Engineer: The target is the peptidase M15A C-terminal domain-containing protein from Bacillota: MALKNFTPDEFKCYCGCGLDVCEKLKGFAQNLRDYFGWPLVISSGARCPPVNRAEGGVPDSCHLTGEAFDGYFPGHMNEAVMQHMADFAVGQGIGVIRYPNQLFCHFQVYPRNSITY

The starting design is a 63-residue minibinder: NPEREYLDRLIERVKFRARRKGGISPAALAKIFGSEKDLAVAEKYLSPAEFEAFKRLLAKFNQ

Predicted structure:
Amino acid sequence: MALKNFTPDEFKCYCGCGLDVCEKLKGFAQNLRDYFGWPLVISSGARCPPVNRAEGGVPDSCHLTGEAFDGYFPGHMNEAVMQHMADFAVGQGIGVIRYPNQLFCHFQVYPRNSITY
Amino acid sequence: NPEREYLDRLIERVKFRARRKGGISPAALAKIFGSEKDLAVAEKYLSPAEFEAFKRLLAKFNQ
Repeated sequence: MALKNFTPDEFKCYCGCGLDVCEKLKGFAQNLRDYFGWPLVISSGARCPPVNRAEGGVPDSCHLTGEAFDGYFPGHMNEAVMQHMADFAVGQGIGVIRYPNQLFCHFQVYPRNSITY
Repeated sequence: NPEREYLDRLIERVKFRARRKGGISPAALAKIFGSEKDLAVAEKYLSPAEFEAFKRLLAKFNQ
């Protein structure tokens, strides 16, 4: 489906290889954007192996298969907003990790309890 | 305005990458940021002072 608030390239691997995020997570990103009402920035989408290594990602990262993205709301991120983003994700069966020192959340296909790093 | 929202998201992605010291190649970064298309959108919506600031931010990837 066409997304109202994202271009197709925003979820793709930064190297230009064409590796992309799955449709389930793109739908979730749009749901998150609609729910909060603020522009959502995708700071990292799919990562091919060289990009994943350059980003310091673990060898079995969900970014490698397009089953994760990292995102944040510019100008709005704080502990309460990140908790609300995490609660929204959990309620939709999306796994979430909060990174309060870097002010973004990681979202992945595989559900899990919300955790903080 | 969808094109302006795109620009705002692009600027934020550039700022995010400028804060990180990790290791995407300069060639890959140039492909994502500072394309002629993206510079044209930036020049269209930013004041001259803002556009120069954006270009200075992009120059960090070429050092």

Where do they meet?

Analyst: The binder's first helix lies across the target strand carrying V41 and S43, with charged contacts to target E10, R33 and E55. All structures and binding effects here are computed predictions, not laboratory measurements. Each candidate mutates the template, meaning the best binder so far.

Engineer: Do E12F and K44R together weaken or strengthen predicted binding?

Analyst: They strengthen it, and both enter the template. In helix 1, F12 loses glutamate's side-chain hydrogen bond to target Y72 but keeps the backbone bond and the packing against V41 and P74, nonpolar neighbors that plausibly suit a ring. Binder R44, in helix 3, only grazes target Y14. The pose also shifts: binder R13 gains bonds to target E10 and I42, while binder R17 and R20 lose theirs to E55. Neither mutation can claim the credit alone.

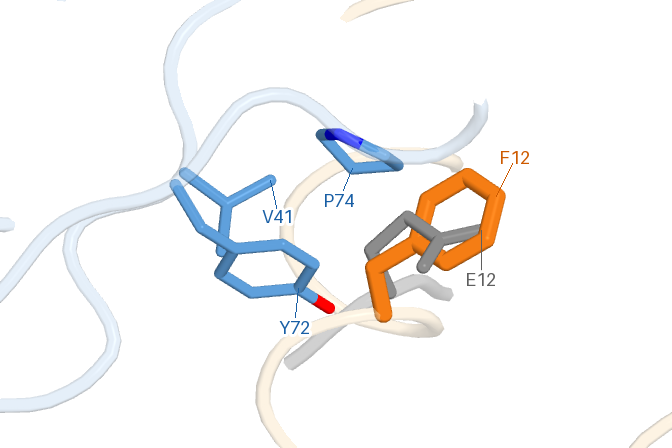
E12F beside target V41, Y72 and P74, with the old side chain gray, the new one orange and target residues blue. Throughout, dashed lines are the polar contacts of just the one model drawn; some don't hold up in repeat predictions, and the text doesn't count them.

Engineer: Does F12Y with E50N improve binding, or is it a liability?

Analyst: It's a severe predicted liability, leaving no reliable pose. Tyrosine adds a hydroxyl to the ring near target V41 and P74, while asparagine replaces a helix 4 glutamate resting against target D9. Either could be responsible.

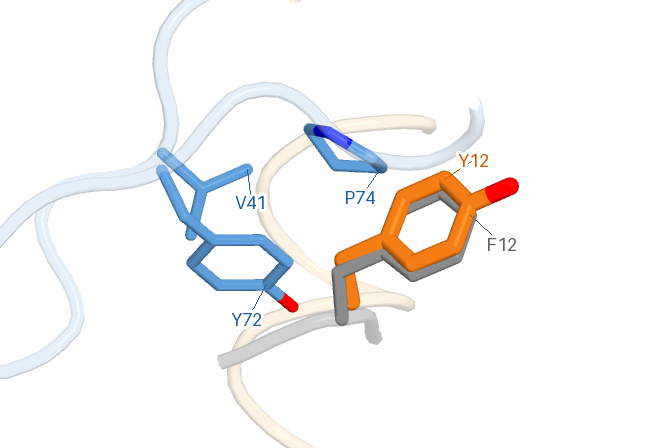
F12Y with target V41, Y72 and P74.

Engineer: If I drop D8W from the panel, do I miss a better binder?

Analyst: Yes, it's predicted to bind better and joins the template. The aspartate in helix 1 has no lasting contact, whereas tryptophan reaches target P39 and P74. Proline rings pack well against aromatic faces, which probably explains the gain.

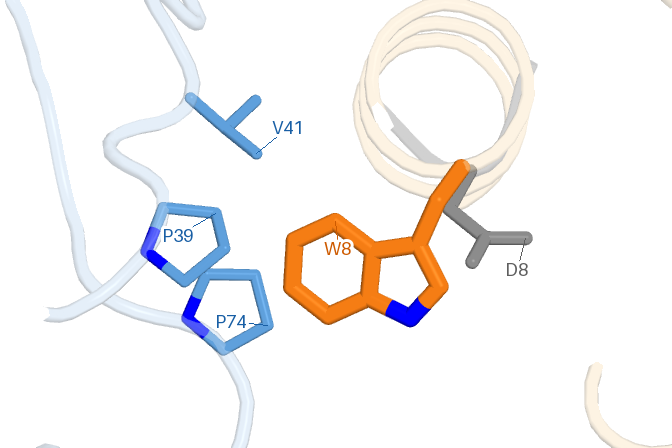
D8W with target P39, V41 and P74.

Engineer: Is E5Q with Y45F an improvement or a regression?

Analyst: A large predicted regression, with no dependable placement. Binder E5, early in helix 1, rests on target P39 and forms a salt bridge with R33 that neutral glutamine cannot make. Binder Y45, in helix 3, only brushes target Y14, so I suspect the lost charge, though the pair cannot establish that.

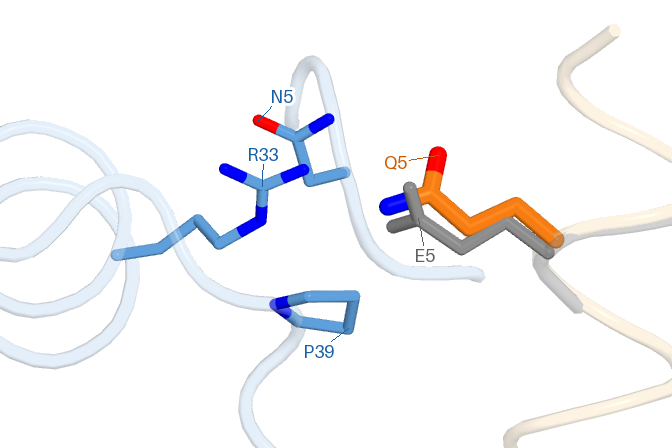
E5Q overlaid on the template's pose, with target N5, R33 and P39.

Engineer: Is binding gained or reduced with R9Y?

Analyst: Sharply reduced in the prediction, and the pose becomes uncertain. From helix 1, arginine bonds to the target's N5 backbone, pairs with E10 and packs against V41. Tyrosine can pack, but lacks the charge that seems to hold this arrangement together.

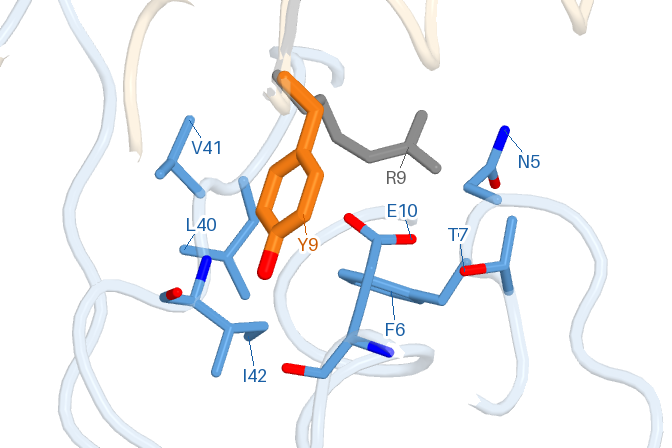
R9Y overlaid on the template's pose, with target N5, E10 and V41.

Engineer: Does R9Q with R44K tend to improve or spoil binding?

Analyst: It's predicted to spoil it badly, and no convincing complex emerges. Glutamine can donate hydrogen bonds, but is shorter than arginine and cannot form the salt bridge to target E10. R44K restores the original lysine at a marginal contact, making position 9 the likelier cause.

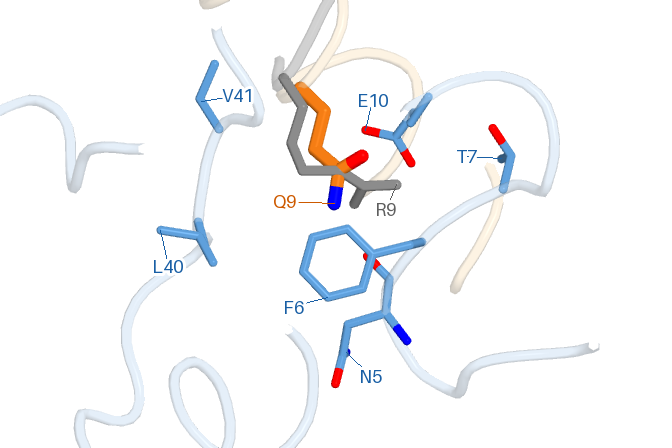
R9Q overlaid on the template's pose, with target N5, E10 and V41.

Engineer: Do F16L and L46I weaken or strengthen binding?

Analyst: They greatly weaken predicted binding, leaving the placement unresolved. Binder F16, in helix 1, sits against target S43, Y72 and F104, and leucine may be too small for that aromatic patch. Binder L46, in a loop, hardly reaches target Y14, but its mutation could also contribute.

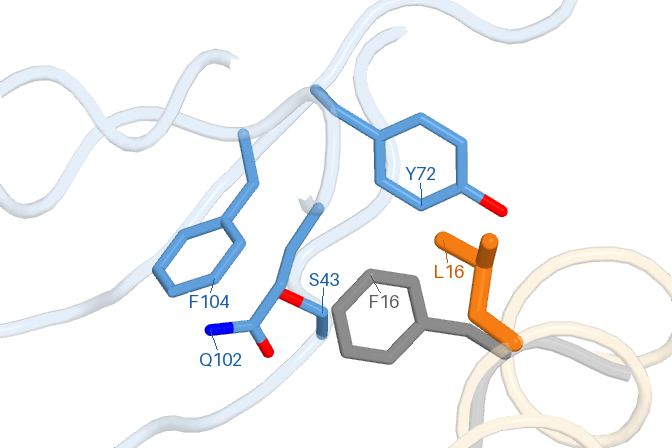
F16L overlaid on the template's pose, with target S43, Y72 and F104.

Engineer: Is R9E with R20K a help or a liability?

Analyst: A major predicted liability, without a trustworthy pose. Glutamate at binder position 9 would face target E10, presumably turning attraction into repulsion. R20K, further along helix 1, keeps a positive charge near target R47, and its own effect is unknown.

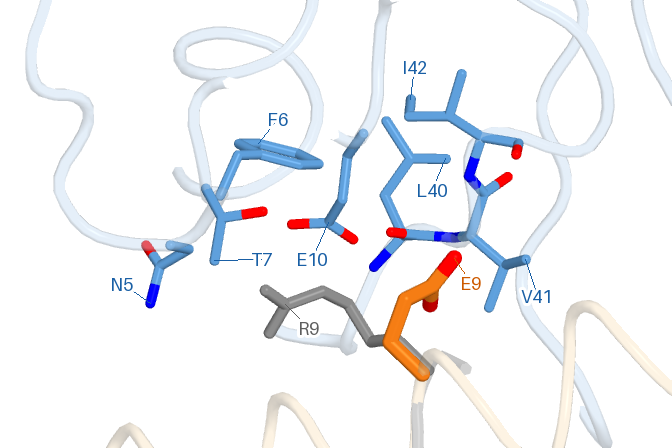
R9E overlaid on the template's pose, with target N5, E10 and V41.

Engineer: Would dropping F16Y mean missing a better binder?

Analyst: No, predicted binding declines steeply and the pose is unreliable. The only addition is a hydroxyl, so the space among target S43, Y72 and F104 may lack room or a bonding partner for it.

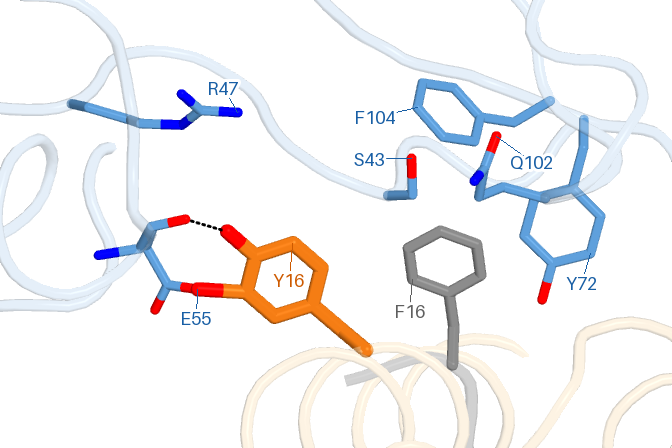
F16Y with target S43, Y72 and F104.

Engineer: Is F12E an improvement or a regression against the template?

Analyst: A predicted regression. The restored glutamate keeps the backbone bond to target Y72 and the contact with P74. Elsewhere, binder R13 loses its bond to the target's E10 backbone, and binder E50 leaves target D9. This single mutation supports phenylalanine, perhaps because it seats the helix better.

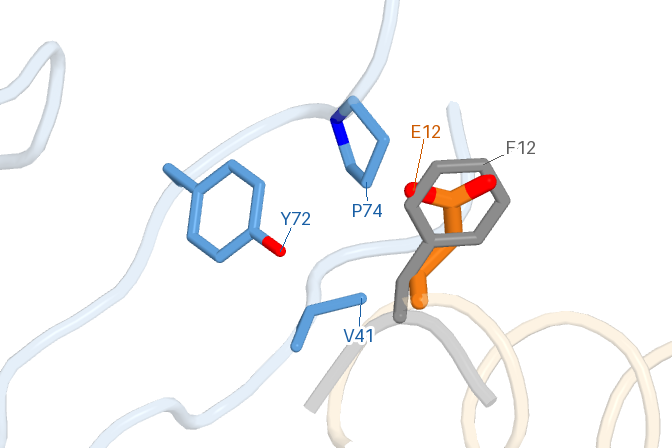
F12E with target V41, Y72 and P74.

Engineer: Is binding gained or reduced with W8R?

Analyst: Heavily reduced, the prediction says, with no settled pose. Arginine is long, but flexible and charged, and probably cannot replace tryptophan's broad face against target P39 and P74.

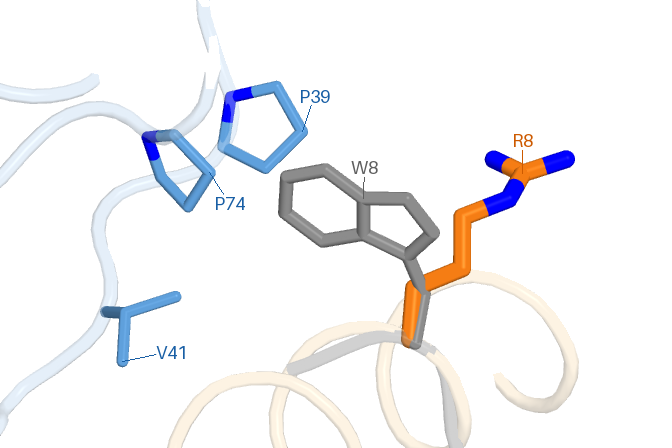
W8R overlaid on the template's pose, with target P39, V41 and P74.

Engineer: Does K21H with D38F tend to improve or spoil binding?

Analyst: It's predicted to improve it, so both carry forward. At the end of helix 1, lysine's hydrogen bond to the target's A54 backbone gives way to histidine packing against E55. Binder position 38, in helix 3, has no persistent target contact before or after. These contacts don't clearly explain the gain.

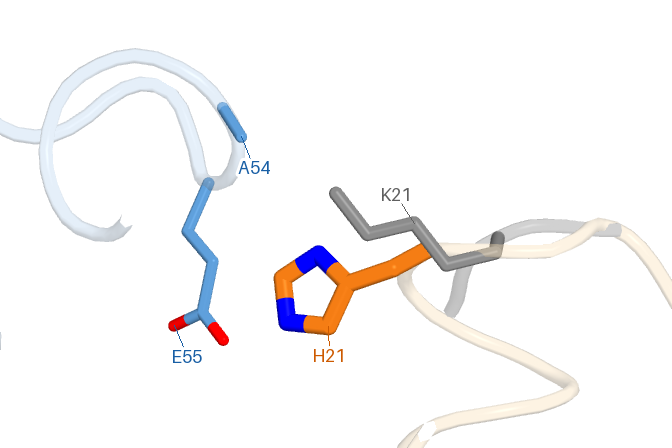
K21H with target A54 and E55.

Engineer: Do R9I and R13V weaken or strengthen binding?

Analyst: They weaken it drastically in the model, which finds no credible pose. Both helix 1 arginines form salt bridges with target E10, and binder R13 also bonds to the backbones of target E10 and I42. Short, branched hydrocarbon side chains can supply none of those bonds.

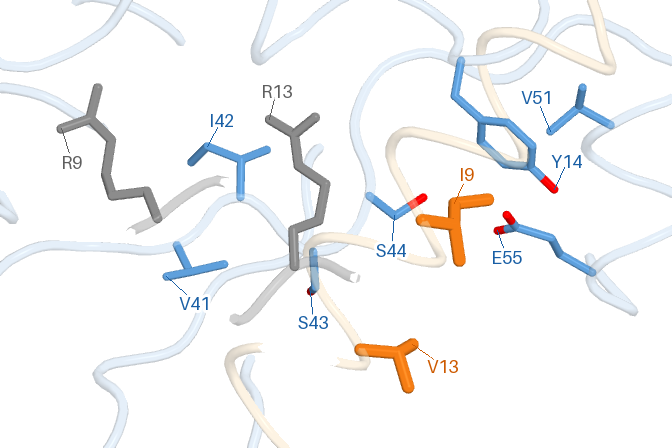
R9I and R13V overlaid on the template's pose, with target V41, I42 and S43.

Engineer: Does R13K improve binding, or is it a liability?

Analyst: It improves predicted binding and enters the template. Lysine keeps both backbone hydrogen bonds and trades the salt bridge and packing at target E10 for packing against V41. Binder R17 regains its salt bridge to target E55, while binder R9 and A49 pick up target P39 and D9, respectively. The slimmer side chain may let the binder settle more snugly.

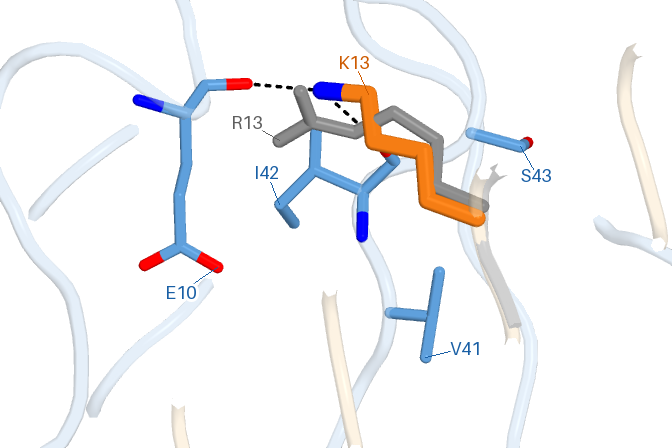
R13K with target E10, V41 and I42.

Engineer: If F16S with E50L leaves the panel, do I lose a better binder?

Analyst: No, expected binding falls a long way, with no clear placement. Serine removes the ring lying against target Y72 and F104, while leucine puts a nonpolar group beside target D9. The missing ring fits the other position 16 results, but either mutation could matter.

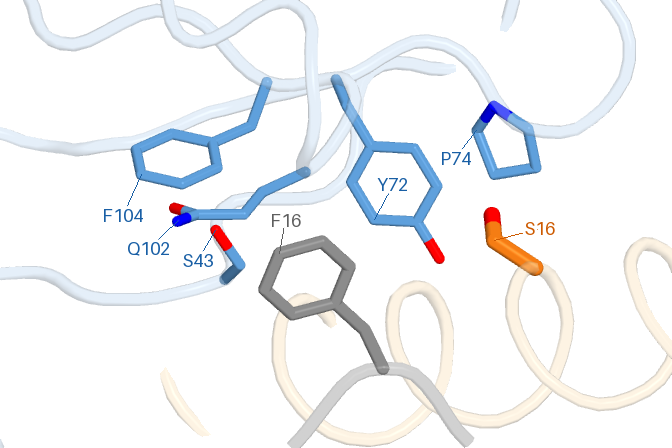
F16S overlaid on the template's pose, with target S43, Y72 and F104.

Engineer: Is R17E with R44K an improvement or a regression?

Analyst: A steep predicted regression, with the pose in doubt. Binder R17, in helix 1, lies against target Y14, bonds to the S43 backbone and pairs with E55. Glutamate would probably repel E55, a likelier cause than changing binder R44's glancing contact, though the two aren't separated.

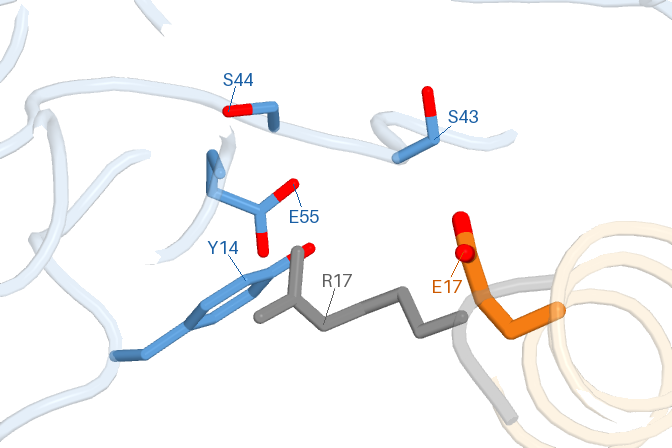
R17E with target Y14, S43 and E55.

Engineer: Is binding gained or reduced with E5K?

Analyst: Greatly reduced in the model, and no pose is dependable. Lysine puts a positive charge where glutamate pairs with target R33. This single mutation strengthens the case that binder position 5 needs an acid.

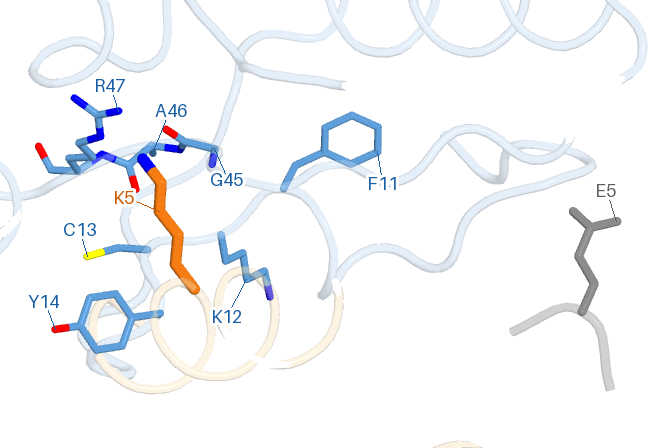
E5K overlaid on the template's pose, with target C13, Y14 and R47.

Engineer: Does R20L tend to improve or spoil binding?

Analyst: It seems to do neither in the prediction, so the template stays. Arginine's hydrogen bond to target Q102 and packing against F104 become a leucine contact with Q102. Binder K13 gains target S43, while binder P48 loses target G16, so the changes may roughly cancel.

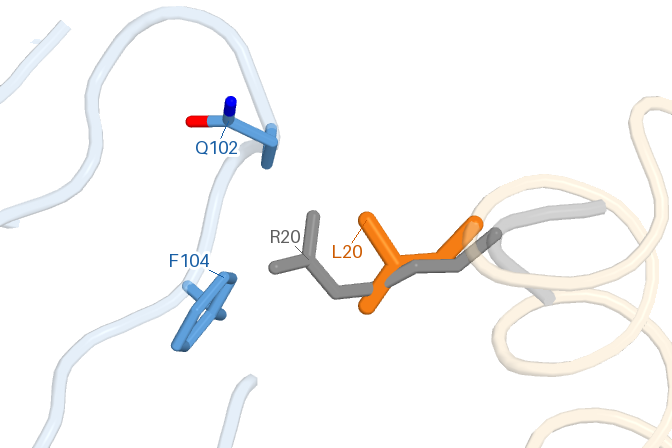
R20L with target Q102 and F104.

Engineer: Does S47L weaken or strengthen binding?

Analyst: It markedly weakens predicted binding. Leucine keeps this binder loop's contact with target Y14 and adds one with D9. However, binder Y6 loses its hydrogen bond to target T7, and binder R9 and K13 stop packing against target P39 and V41, respectively. The extra bulk may lever helix 1 out of position.

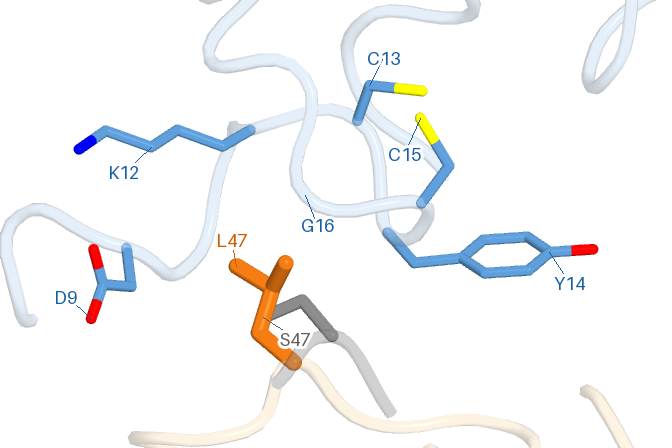
S47L with target D9, Y14 and G16.

Engineer: Which design is best overall?

Analyst: The template carrying D8W, E12F, R13K, K21H, D38F and K44R. It has a confidently modelled interface and is predicted to bind far better than the start: NPEREYLWRLIFKVKFRARRHGGISPAALAKIFGSEKFLAVAERYLSPAEFEAFKRLLAKFNQ

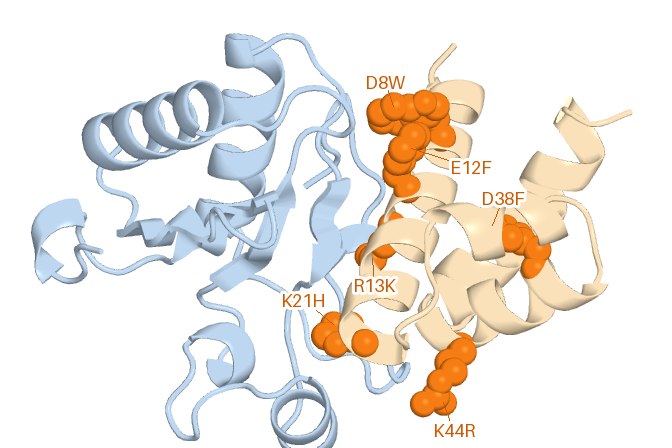
The final complex, with the target pale blue, the binder pale orange and side chains that differ from the start as orange spheres.

Engineer: What does this target want from a binder?

Analyst: The predictions favor a first helix combining aromatic packing with matched charges. Binder W8 covers target P39 and P74, F12 also meets P74, and F16 fits against Y72 and F104. Binder E5 supplies an acid for target R33, R9 reaches target E10 and the N5 backbone, and K13 does better than arginine at the target's E10 and I42 backbones. Binder R17 appears to suit target E55, though that evidence comes from a paired mutation. Position 20 tolerates leucine.

They argue against reversing the charges at binder positions 5, 9 or 17, replacing R9, or putting charged residues at 8 or 12. They also favor keeping phenylalanine at 16, where even an added hydroxyl is costly, and a small side chain at 47, where leucine adds a contact yet lowers predicted binding.